Nanobody recognition of an Imm27 family immunity protein

The target is an Imm27 family immunity protein from Rufibacter sediminis, possibly a single domain of it.

Target sequence: MRSLYKISLSGRMKLKKEEKELIGHWRVDGMLMKLDDVSQRIKELTESHLLKIATDESGWKVLYKDQEDGRFWELVYSESQMHGGGAPTLVHLSEAEAKESYMVVS

The site combines strands, loops and a helical stretch, with aromatic, aliphatic and polar side chains alongside several glycines. The binder is a nanobody with three variable loops, CDR1 to CDR3, numbered sequentially along its chain.

Starting design: QVQLVESGGGLVQPGGSLRLSCAASRSISRFLIMGWYRQAPGKERESVASHFISGSTYYADSVKGRFTISRDNAKNTVYLQMNSLKPEDTAVYYCTTKEPFSWDPSWGQGTQVTVSS

Backbone model:
């Protein structure tokens, strides 16, 4: 039980090699907007695993770097109703894409 | 952290109109979502309308074609125009918003709308 719990938490706190996009959704639950499980994982990854590198001019896009493998990730917010409107999405960027959109050196 | 104050509620006859206002304590130009929810006695709070920073809008099926949400960035205010009101629209209406760098939305105190003969 404890080892499965630890493995599950560890896996949740890392981005797998094959992952390219985490798409969050909002849910309305009574009086509150609630984060879905993917949105909560995005929040946890950006708060404790990923290194914040830069923010765009709008303040709504944020570049992160995964220091374990050097991959870049961009936090954006969807306005589509399919994604619950305003929910976070975490998207892999190549080094070239990150450099083009943000003035960063790898 | 932003404070939201609703106004414009009241008593109106069926078929009537009301315009609700939601005044924010600071600039709303960067708010991702401004929205309206309502709660009738004994029921859960439900989404009514949302206005996104892009200009896109969302409406619940029960209010489509009757309600219109809009923003006035100069006045830091979001409006809900409610036309063709029905008794089932009776509720406390709450304004909500999500601002940059916040994971949780902010809520107003609510304004009562009563549709009754």
């Amino acid at each position: 039980m404890r080892s499965l719990y630890k493995i599950s938490l560890s896996g949740r706190m890392k981005l797998k090699k094959e992952e390219k996009e985490l798409i969050g959704h909002w849910r309305v639950d009574g009086m509150l907007m609630k984060l879905d499980d993917v949105s909560q994982r995005i929040k946890e990854l950006t708060e404790s695993h990923l290194l914040k590198i830069a923010t765009d001019e709008s303040g709504w896009k944020v570049l992160y770097k995964d220091q374990e493998d050097g991959r870049f990730w961009e936090l954006v917010y969807s306005e589509s109703q399919m994604h619950g409107g305003g929910a976070p999405t975490l998207v892999h960027l190549s080094e070239a894409e990150a450099k083009e959109s943000y003035m960063v050196v790898s | 952290q932003v404070q939201l104050v609703e106004s414009g509620g009241g008593l109106v006859q069926p078929g009537g109109s009301l315009r609700l206002s939601c005044a924010a304590s600071r600039s709303i130009s960067r708010f991702l979502i401004m929205g309206w929810y309502r709660q009738a006695p004994g029921k859960e709070r439900e989404s009514v309308a949302s206005h996104f920073i892009s200009g896109s809008t969302y409406y619940a099926d029960s209010v489509k074609g009757r309600f219109t949400i809009s923003r006035d960035n100069a006045k830091n205010t979001v409006y809900l125009q409610m036309n063709s009101l029905k008794p089932e629209d009776t509720a406390v209406y709450y304004c909500t918003t999500k601002e940059p760098f916040s994971w949780d939305p902010s809520w107003g105190q609510g304004t009562q709308v009563t549709v009754s003969s």

All structures and binding outcomes here are computed, and none has been tested by experiment. Each step makes substitutions in the current lead, initially the starting design, which has no reliably modelled position on the target.

The first step takes arginine 30 to serine in CDR1 and isoleucine 53 to valine in CDR2, and predicted binding holds. Both side chains shrink, but neither design docks convincingly, so there are no contacts to interpret. The starting design remains the current lead.

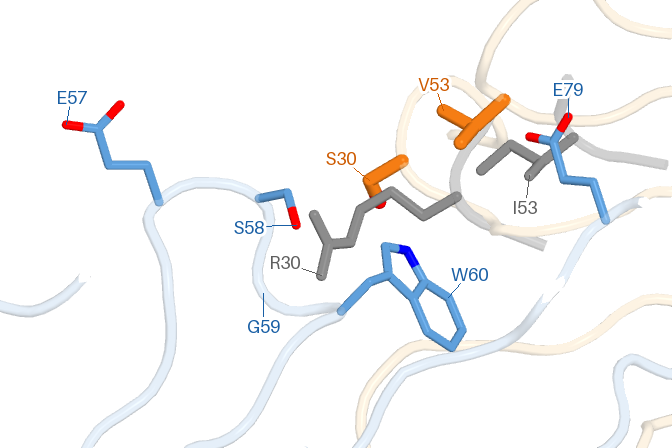
Arginine 30 to serine and isoleucine 53 to valine, with target Ser58, Gly59 and Trp60; in close-ups, old side chains are gray, new ones orange and target residues blue. Here and below, any dashes link polar atoms that lie close in one sampled model; the text goes by what most predictions agree on, which may be fewer bonds.

After leucine 32 to serine in CDR1 and proline 100 to tyrosine in CDR3, predicted affinity decreases relative to the current lead. One loop loses a hydrophobic side chain and the other a backbone constraint, but with the placement still uncertain, the cause is unknown. Neither is kept.

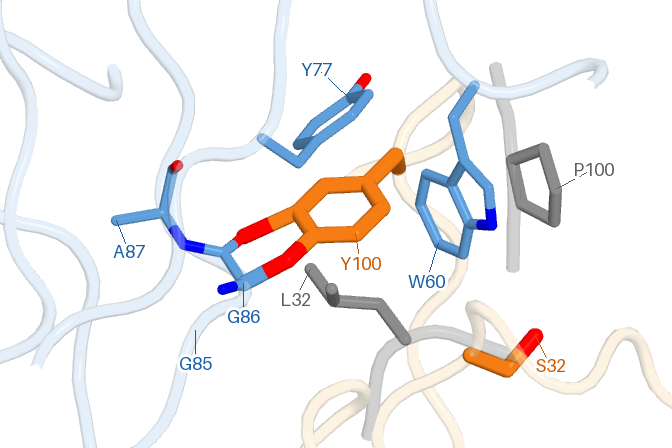
Leucine 32 to serine and proline 100 to tyrosine, with target Trp60, Tyr77 and Gly86.

For arginine 30 to lysine with threonine 57 to isoleucine in CDR2, the computed change in binding is essentially none. Lys30 preserves the positive charge and hydrogen bonds to target Trp60 through its backbone, while Ile57 finds no consistent partner. The current lead stands.

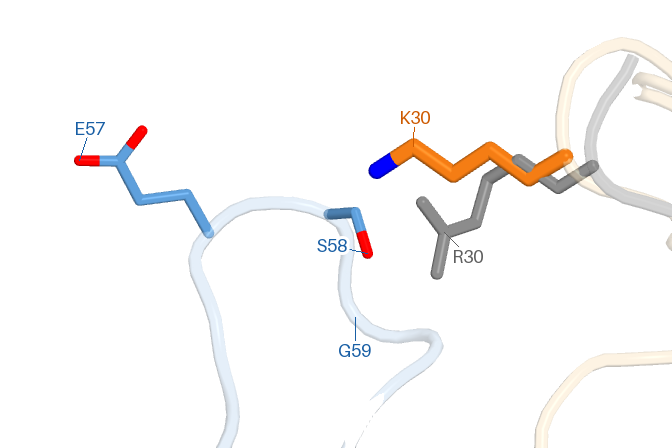
Arginine 30 to lysine, with target Glu57, Ser58 and Gly59.

Next come leucine 32 to phenylalanine and, in CDR3, proline 105 to phenylalanine, and predicted binding improves. The binder now has a well-defined position. Phe32 lies against target Trp60, Tyr77, Ser78, Glu79 and Gly86, and Phe105 against target Trp26 and Met33. Both rings plausibly bury nonpolar surface, though their contributions cannot be separated here. This design becomes the current lead.

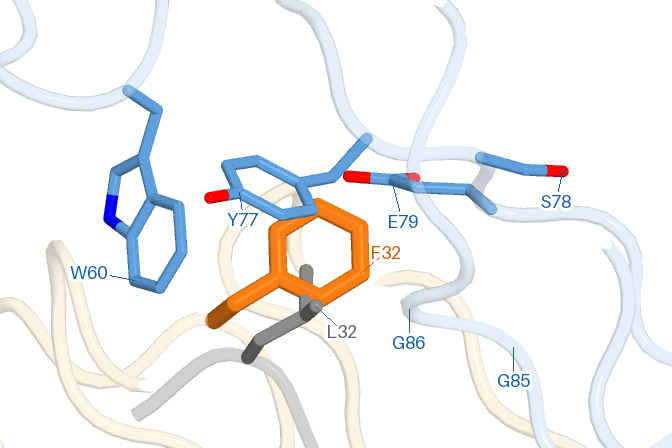
Leucine 32 to phenylalanine, with target Trp60, Tyr77, Glu79 and Gly86.

With arginine 30 to threonine and tryptophan 103 to aspartate in CDR3, predicted affinity decreases. In the current lead, Arg30 makes a backbone hydrogen bond to target Trp60, and Trp103 rests on target Leu35, Ile42, Lys43, Leu75 and Pro88. The variant cannot be placed reliably. A small charged group is a poor match for that largely hydrophobic patch, making Asp103 the likelier cause, although Thr30 may contribute. Both are discarded.

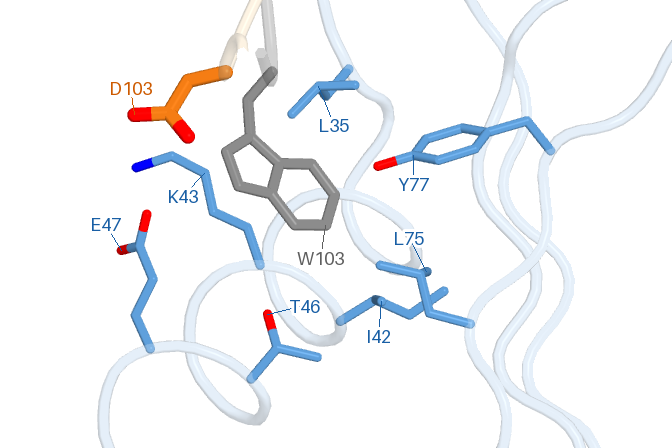
Tryptophan 103 to aspartate, overlaid on the earlier complex, with target Leu35, Ile42, Lys43 and Leu75.

For arginine 30 to asparagine with phenylalanine 32 to leucine, the expected change in binding is negligible. Asn30 keeps the backbone bond to target Trp60, which needs no particular side chain. Leu32 covers less than the ring did but still meets target Trp60 and Tyr77. Binder Ser50 and Tyr58 gain contact with target Gly84, while binder Lys98 loses target Gly86. The current lead stays, but its Phe32 appears dispensable.

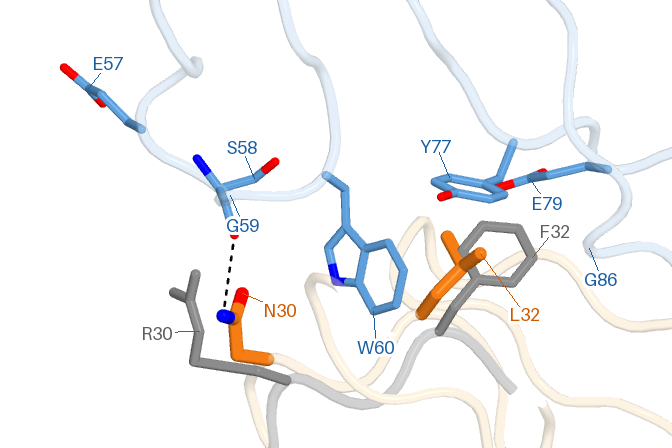
Arginine 30 to asparagine and phenylalanine 32 to leucine, with target Gly59, Trp60 and Tyr77.

The following step pairs isoleucine 33 to alanine in CDR1 with phenylalanine 52 to tyrosine in CDR2, and predicted binding worsens. Ile33 only grazes target Gly84, whereas Phe52 lies over target Glu79, Gly84 and Gly85. The variant has no dependable docking. The added hydroxyl may crowd that surface, or alanine may support the loop less well. Neither is retained.

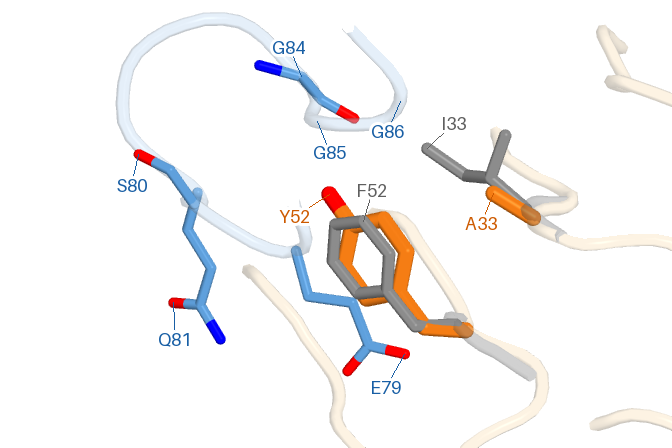
Isoleucine 33 to alanine and phenylalanine 52 to tyrosine, overlaid on the earlier complex, with target Glu79, Gly84 and Gly85.

Following threonine 57 to asparagine and lysine 98 to arginine in CDR3, computed affinity decreases. Thr57 merely brushes target Gln81, but Lys98 packs against target Trp60, Tyr77 and Gly86. The variant's placement becomes uncertain. Arginine's broader charged end may fit badly among those rings, though Asn57 cannot be excluded. The current lead is unchanged.

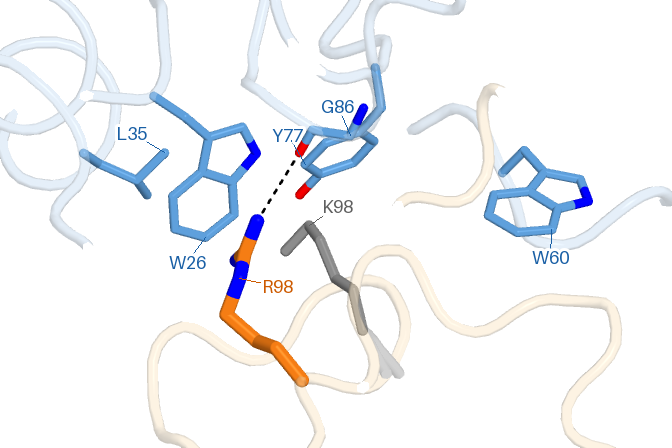
Lysine 98 to arginine, with target Trp60, Tyr77 and Gly86.

For phenylalanine 32 to leucine with serine 54 to glycine in CDR2, the predicted change in binding is a large increase. The binder shifts on the target. Leu32 makes a more compact contact than the ring, with target Tyr77 and Gly86. Gly54 gives up serine's hydrogen bond to target Glu79 and only skims Glu79 and Gly85. Binder Arg30 trades its backbone bond to target Trp60 for packing on that ring and a bond to the target's Gly59 backbone, and binder Ile33 reaches target Trp26. Framework contacts from Tyr37 to target Met33 and from Arg45 to target Met31 are lost.

Leu32 brought no gain alongside Asn30, so glycine's small size and flexibility may be what permits the new fit, perhaps together with leucine. This design becomes the current lead.

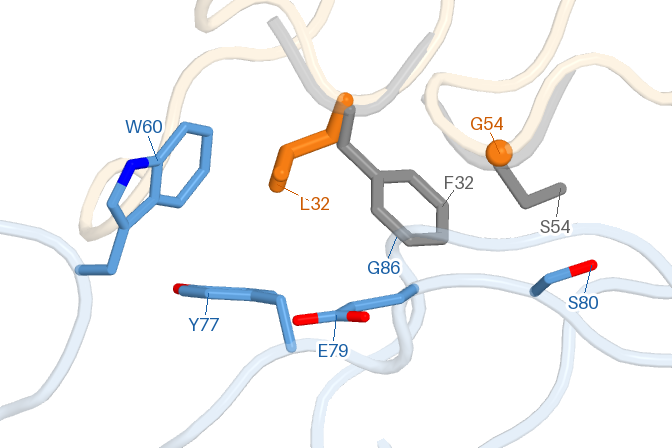
Phenylalanine 32 to leucine and serine 54 to glycine, with the old binder overlaid on the new complex, near target Tyr77, Glu79 and Gly86.

Two CDR3 substitutions follow, lysine 98 to leucine and serine 102 to glutamine, and predicted binding improves. Lys98, in the shifted complex, touches target Leu35, whereas Leu98 packs on target Trp26. Neither serine nor glutamine at 102 makes a lasting contact. Removing a charge from nonpolar surroundings is a plausible explanation, though Gln102 could act indirectly. Although binder Ile53 loses target Gly85 and binder Pro100 loses target Tyr77, both substitutions pass into the current lead.

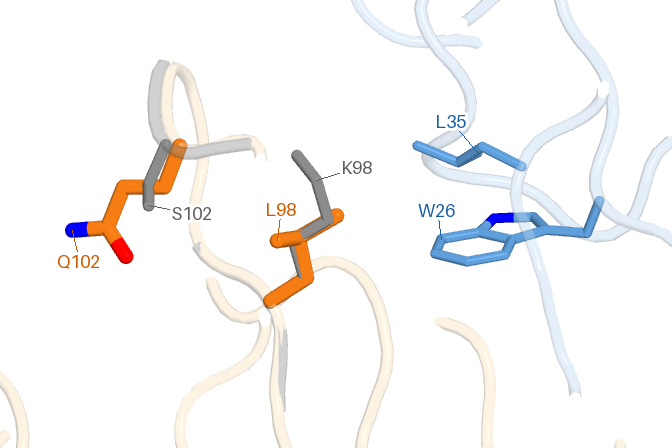
Lysine 98 to leucine and serine 102 to glutamine, with target Trp26 and Leu35.

After leucine 32 to phenylalanine and proline 100 to phenylalanine, predicted affinity decreases sharply. In the current lead, Leu32 sits on target Tyr77 and Gly86, and Pro100 on target Trp60. The variant no longer docks convincingly. The added rings may overcrowd this region, or CDR3 may lose a shape that proline maintains. Both are dropped.

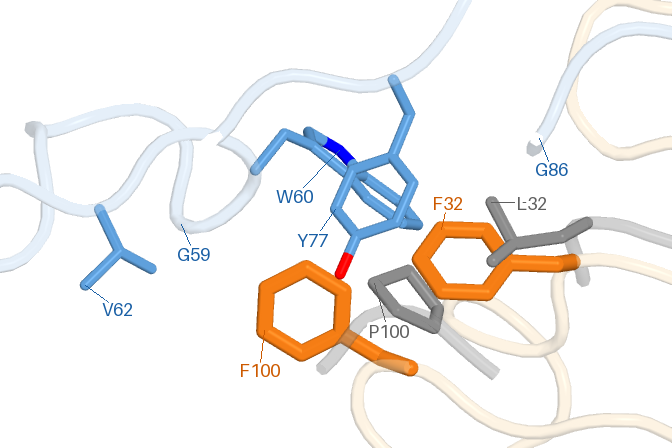
Leucine 32 to phenylalanine and proline 100 to phenylalanine, with target Trp60, Tyr77 and Gly86.

For glycine 54 to serine with phenylalanine 105 to proline, the computed change in binding is a decrease. Both restore starting residues. Gly54, which in the current lead bonds through its backbone to target Gln81, gives way to a serine that packs on Gln81 and bonds to the target's Gly84 backbone. Pro105 loses phenylalanine's contact with target Trp26 and gains no other, while binder Pro100 regains target Tyr77. The lost aromatic packing may matter, as may glycine's flexibility. The current lead keeps Gly54 and Phe105.

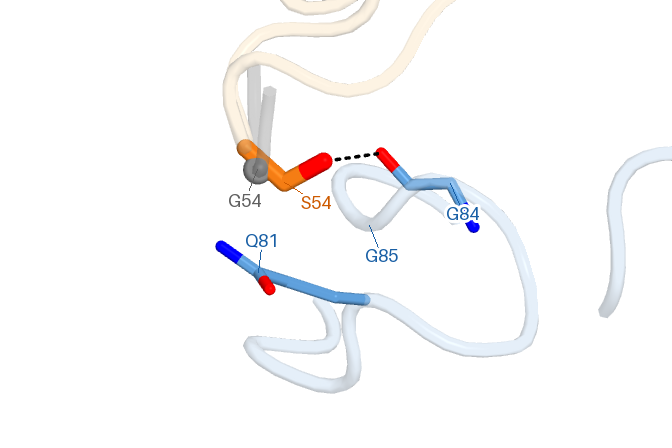
Glycine 54 to serine, with target Gln81, Gly84 and Gly85.

The next step takes phenylalanine 101 to methionine and tryptophan 103 to glutamine, both in CDR3, and predicted binding worsens greatly. Phe101 nestles among target Gly59, Trp60, Lys61, Val62, Leu75 and Tyr77, with a backbone hydrogen bond to Tyr77. Met101 keeps the bond but packs only on Val62 and Tyr77. Trp103 covers target Leu35, Ile42, Lys43 and Pro88, whereas Gln103 packs against and hydrogen bonds to Lys43 and Glu47.

Elsewhere, binder Arg30, Ile53 and Pro100 gain contacts, and Gly54 loses its bond to target Gln81. The new polar bonds apparently cannot replace the hydrophobic burial of the rings, and the variant is set aside.

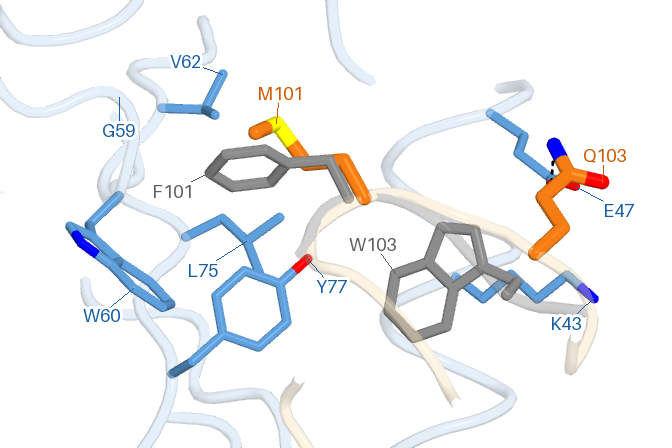
Phenylalanine 101 to methionine and tryptophan 103 to glutamine, with target Lys43, Glu47, Val62 and Tyr77.

With leucine 32 to phenylalanine and phenylalanine 101 to histidine, expected affinity decreases steeply. Phe32 adds target Trp60 to leucine's contacts. His101 touches Trp60 and bonds to the target's Gly59 backbone, but loses Lys61, Val62, Leu75 and Tyr77. Binder Arg30 loses its bond to Gly59 and Trp103 loses target Ile42, while Ile53 gains target Gly85. A smaller, polar ring seems ill suited to this hydrophobic pocket, though Phe32 may share the blame. Neither is kept.

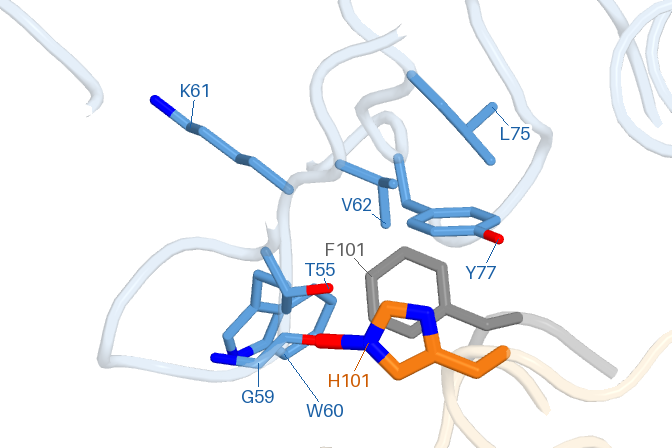
Phenylalanine 101 to histidine, with target Gly59, Trp60, Val62, Leu75 and Tyr77.

For isoleucine 33 to tryptophan with tryptophan 103 to glutamine, the predicted change in binding is a large decrease. The current lead has Ile33 on target Trp26 and Trp103 on the patch around target Leu35 and Ile42, but the variant has no trustworthy placement. Trp33 may be too bulky, and Gln103 again removes a broad nonpolar face. The current lead stands.

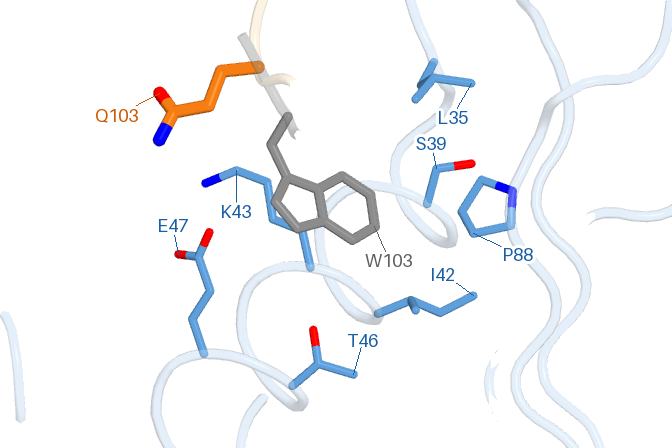
Tryptophan 103 to glutamine, with target Leu35, Ile42, Lys43 and Pro88.

Then come isoleucine 33 to phenylalanine and isoleucine 53 to glycine, and predicted binding worsens markedly. Phe33 keeps target Trp26 and adds target Met33. Gly53 loses isoleucine's packing on target Trp60 and barely reaches target Gly85, and binder Trp103 loses target Leu35. Uncovering Trp60 may be costly, or the larger ring may displace the binder. Neither substitution is carried forward.

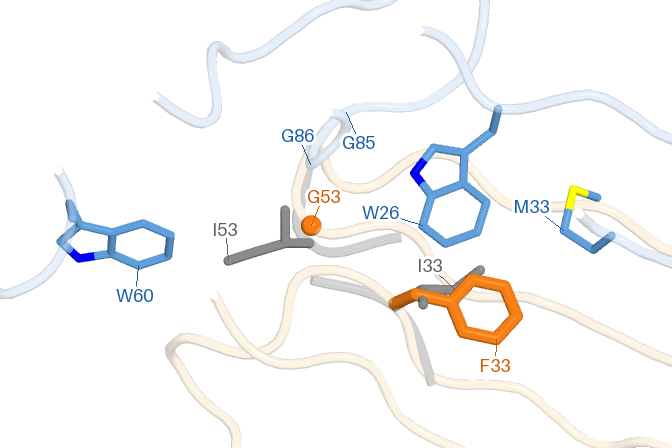
Isoleucine 33 to phenylalanine and isoleucine 53 to glycine, with target Trp26, Met33, Trp60 and Gly85.

The best design overall carries serine 54 to glycine, lysine 98 to leucine, serine 102 to glutamine and proline 105 to phenylalanine. It has a confidently modelled interface and is predicted to bind far better than the start.

Final design: QVQLVESGGGLVQPGGSLRLSCAASRSISRFLIMGWYRQAPGKERESVASHFIGGSTYYADSVKGRFTISRDNAKNTVYLQMNSLKPEDTAVYYCTTLEPFQWDFSWGQGTQVTVSS

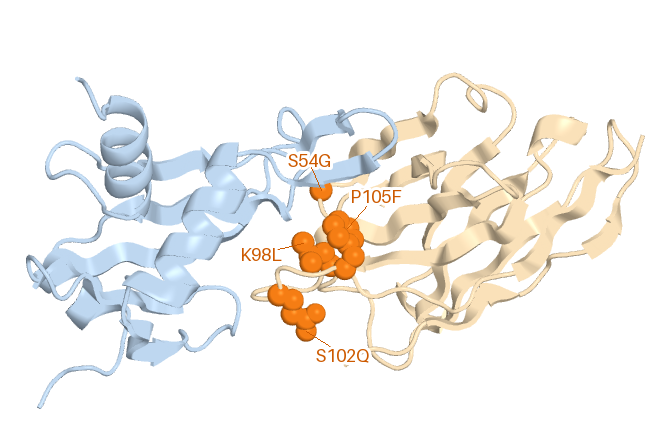
The whole final complex, with the target pale blue, the binder pale orange and side chains that differ from the start as orange spheres.

Against this target, the predictions favor hydrophobic coverage led by CDR3. Binder Phe101 suits the pocket around target Trp60, Val62, Leu75 and Tyr77, and Trp103 suits the patch at target Leu35, Ile42, Lys43 and Pro88. Target Trp26 takes nonpolar side chains from binder Ile33, Phe52, Leu98 and Phe105. Binder Arg30, Ile53 and Pro100 cover target Trp60, Leu32 meets target Tyr77, and Gly54 bonds through its backbone to target Gln81. Framework residues Tyr37, Glu46 and Ser47 engage the target from Met31 to Met33, with Tyr58 on target Val28 and Met33.

Since every substitution was tried with a partner, these preferences are inferences. The predictions favor large hydrophobic rings at binder positions 101 and 103, medium aliphatic side chains at 32, 33, 53 and 98, proline at 100 and glycine at 54. They disfavor smaller or polar replacements at 101 and 103, even those that add hydrogen bonds, and, once the binder has shifted, added rings at 32, 33 or 100.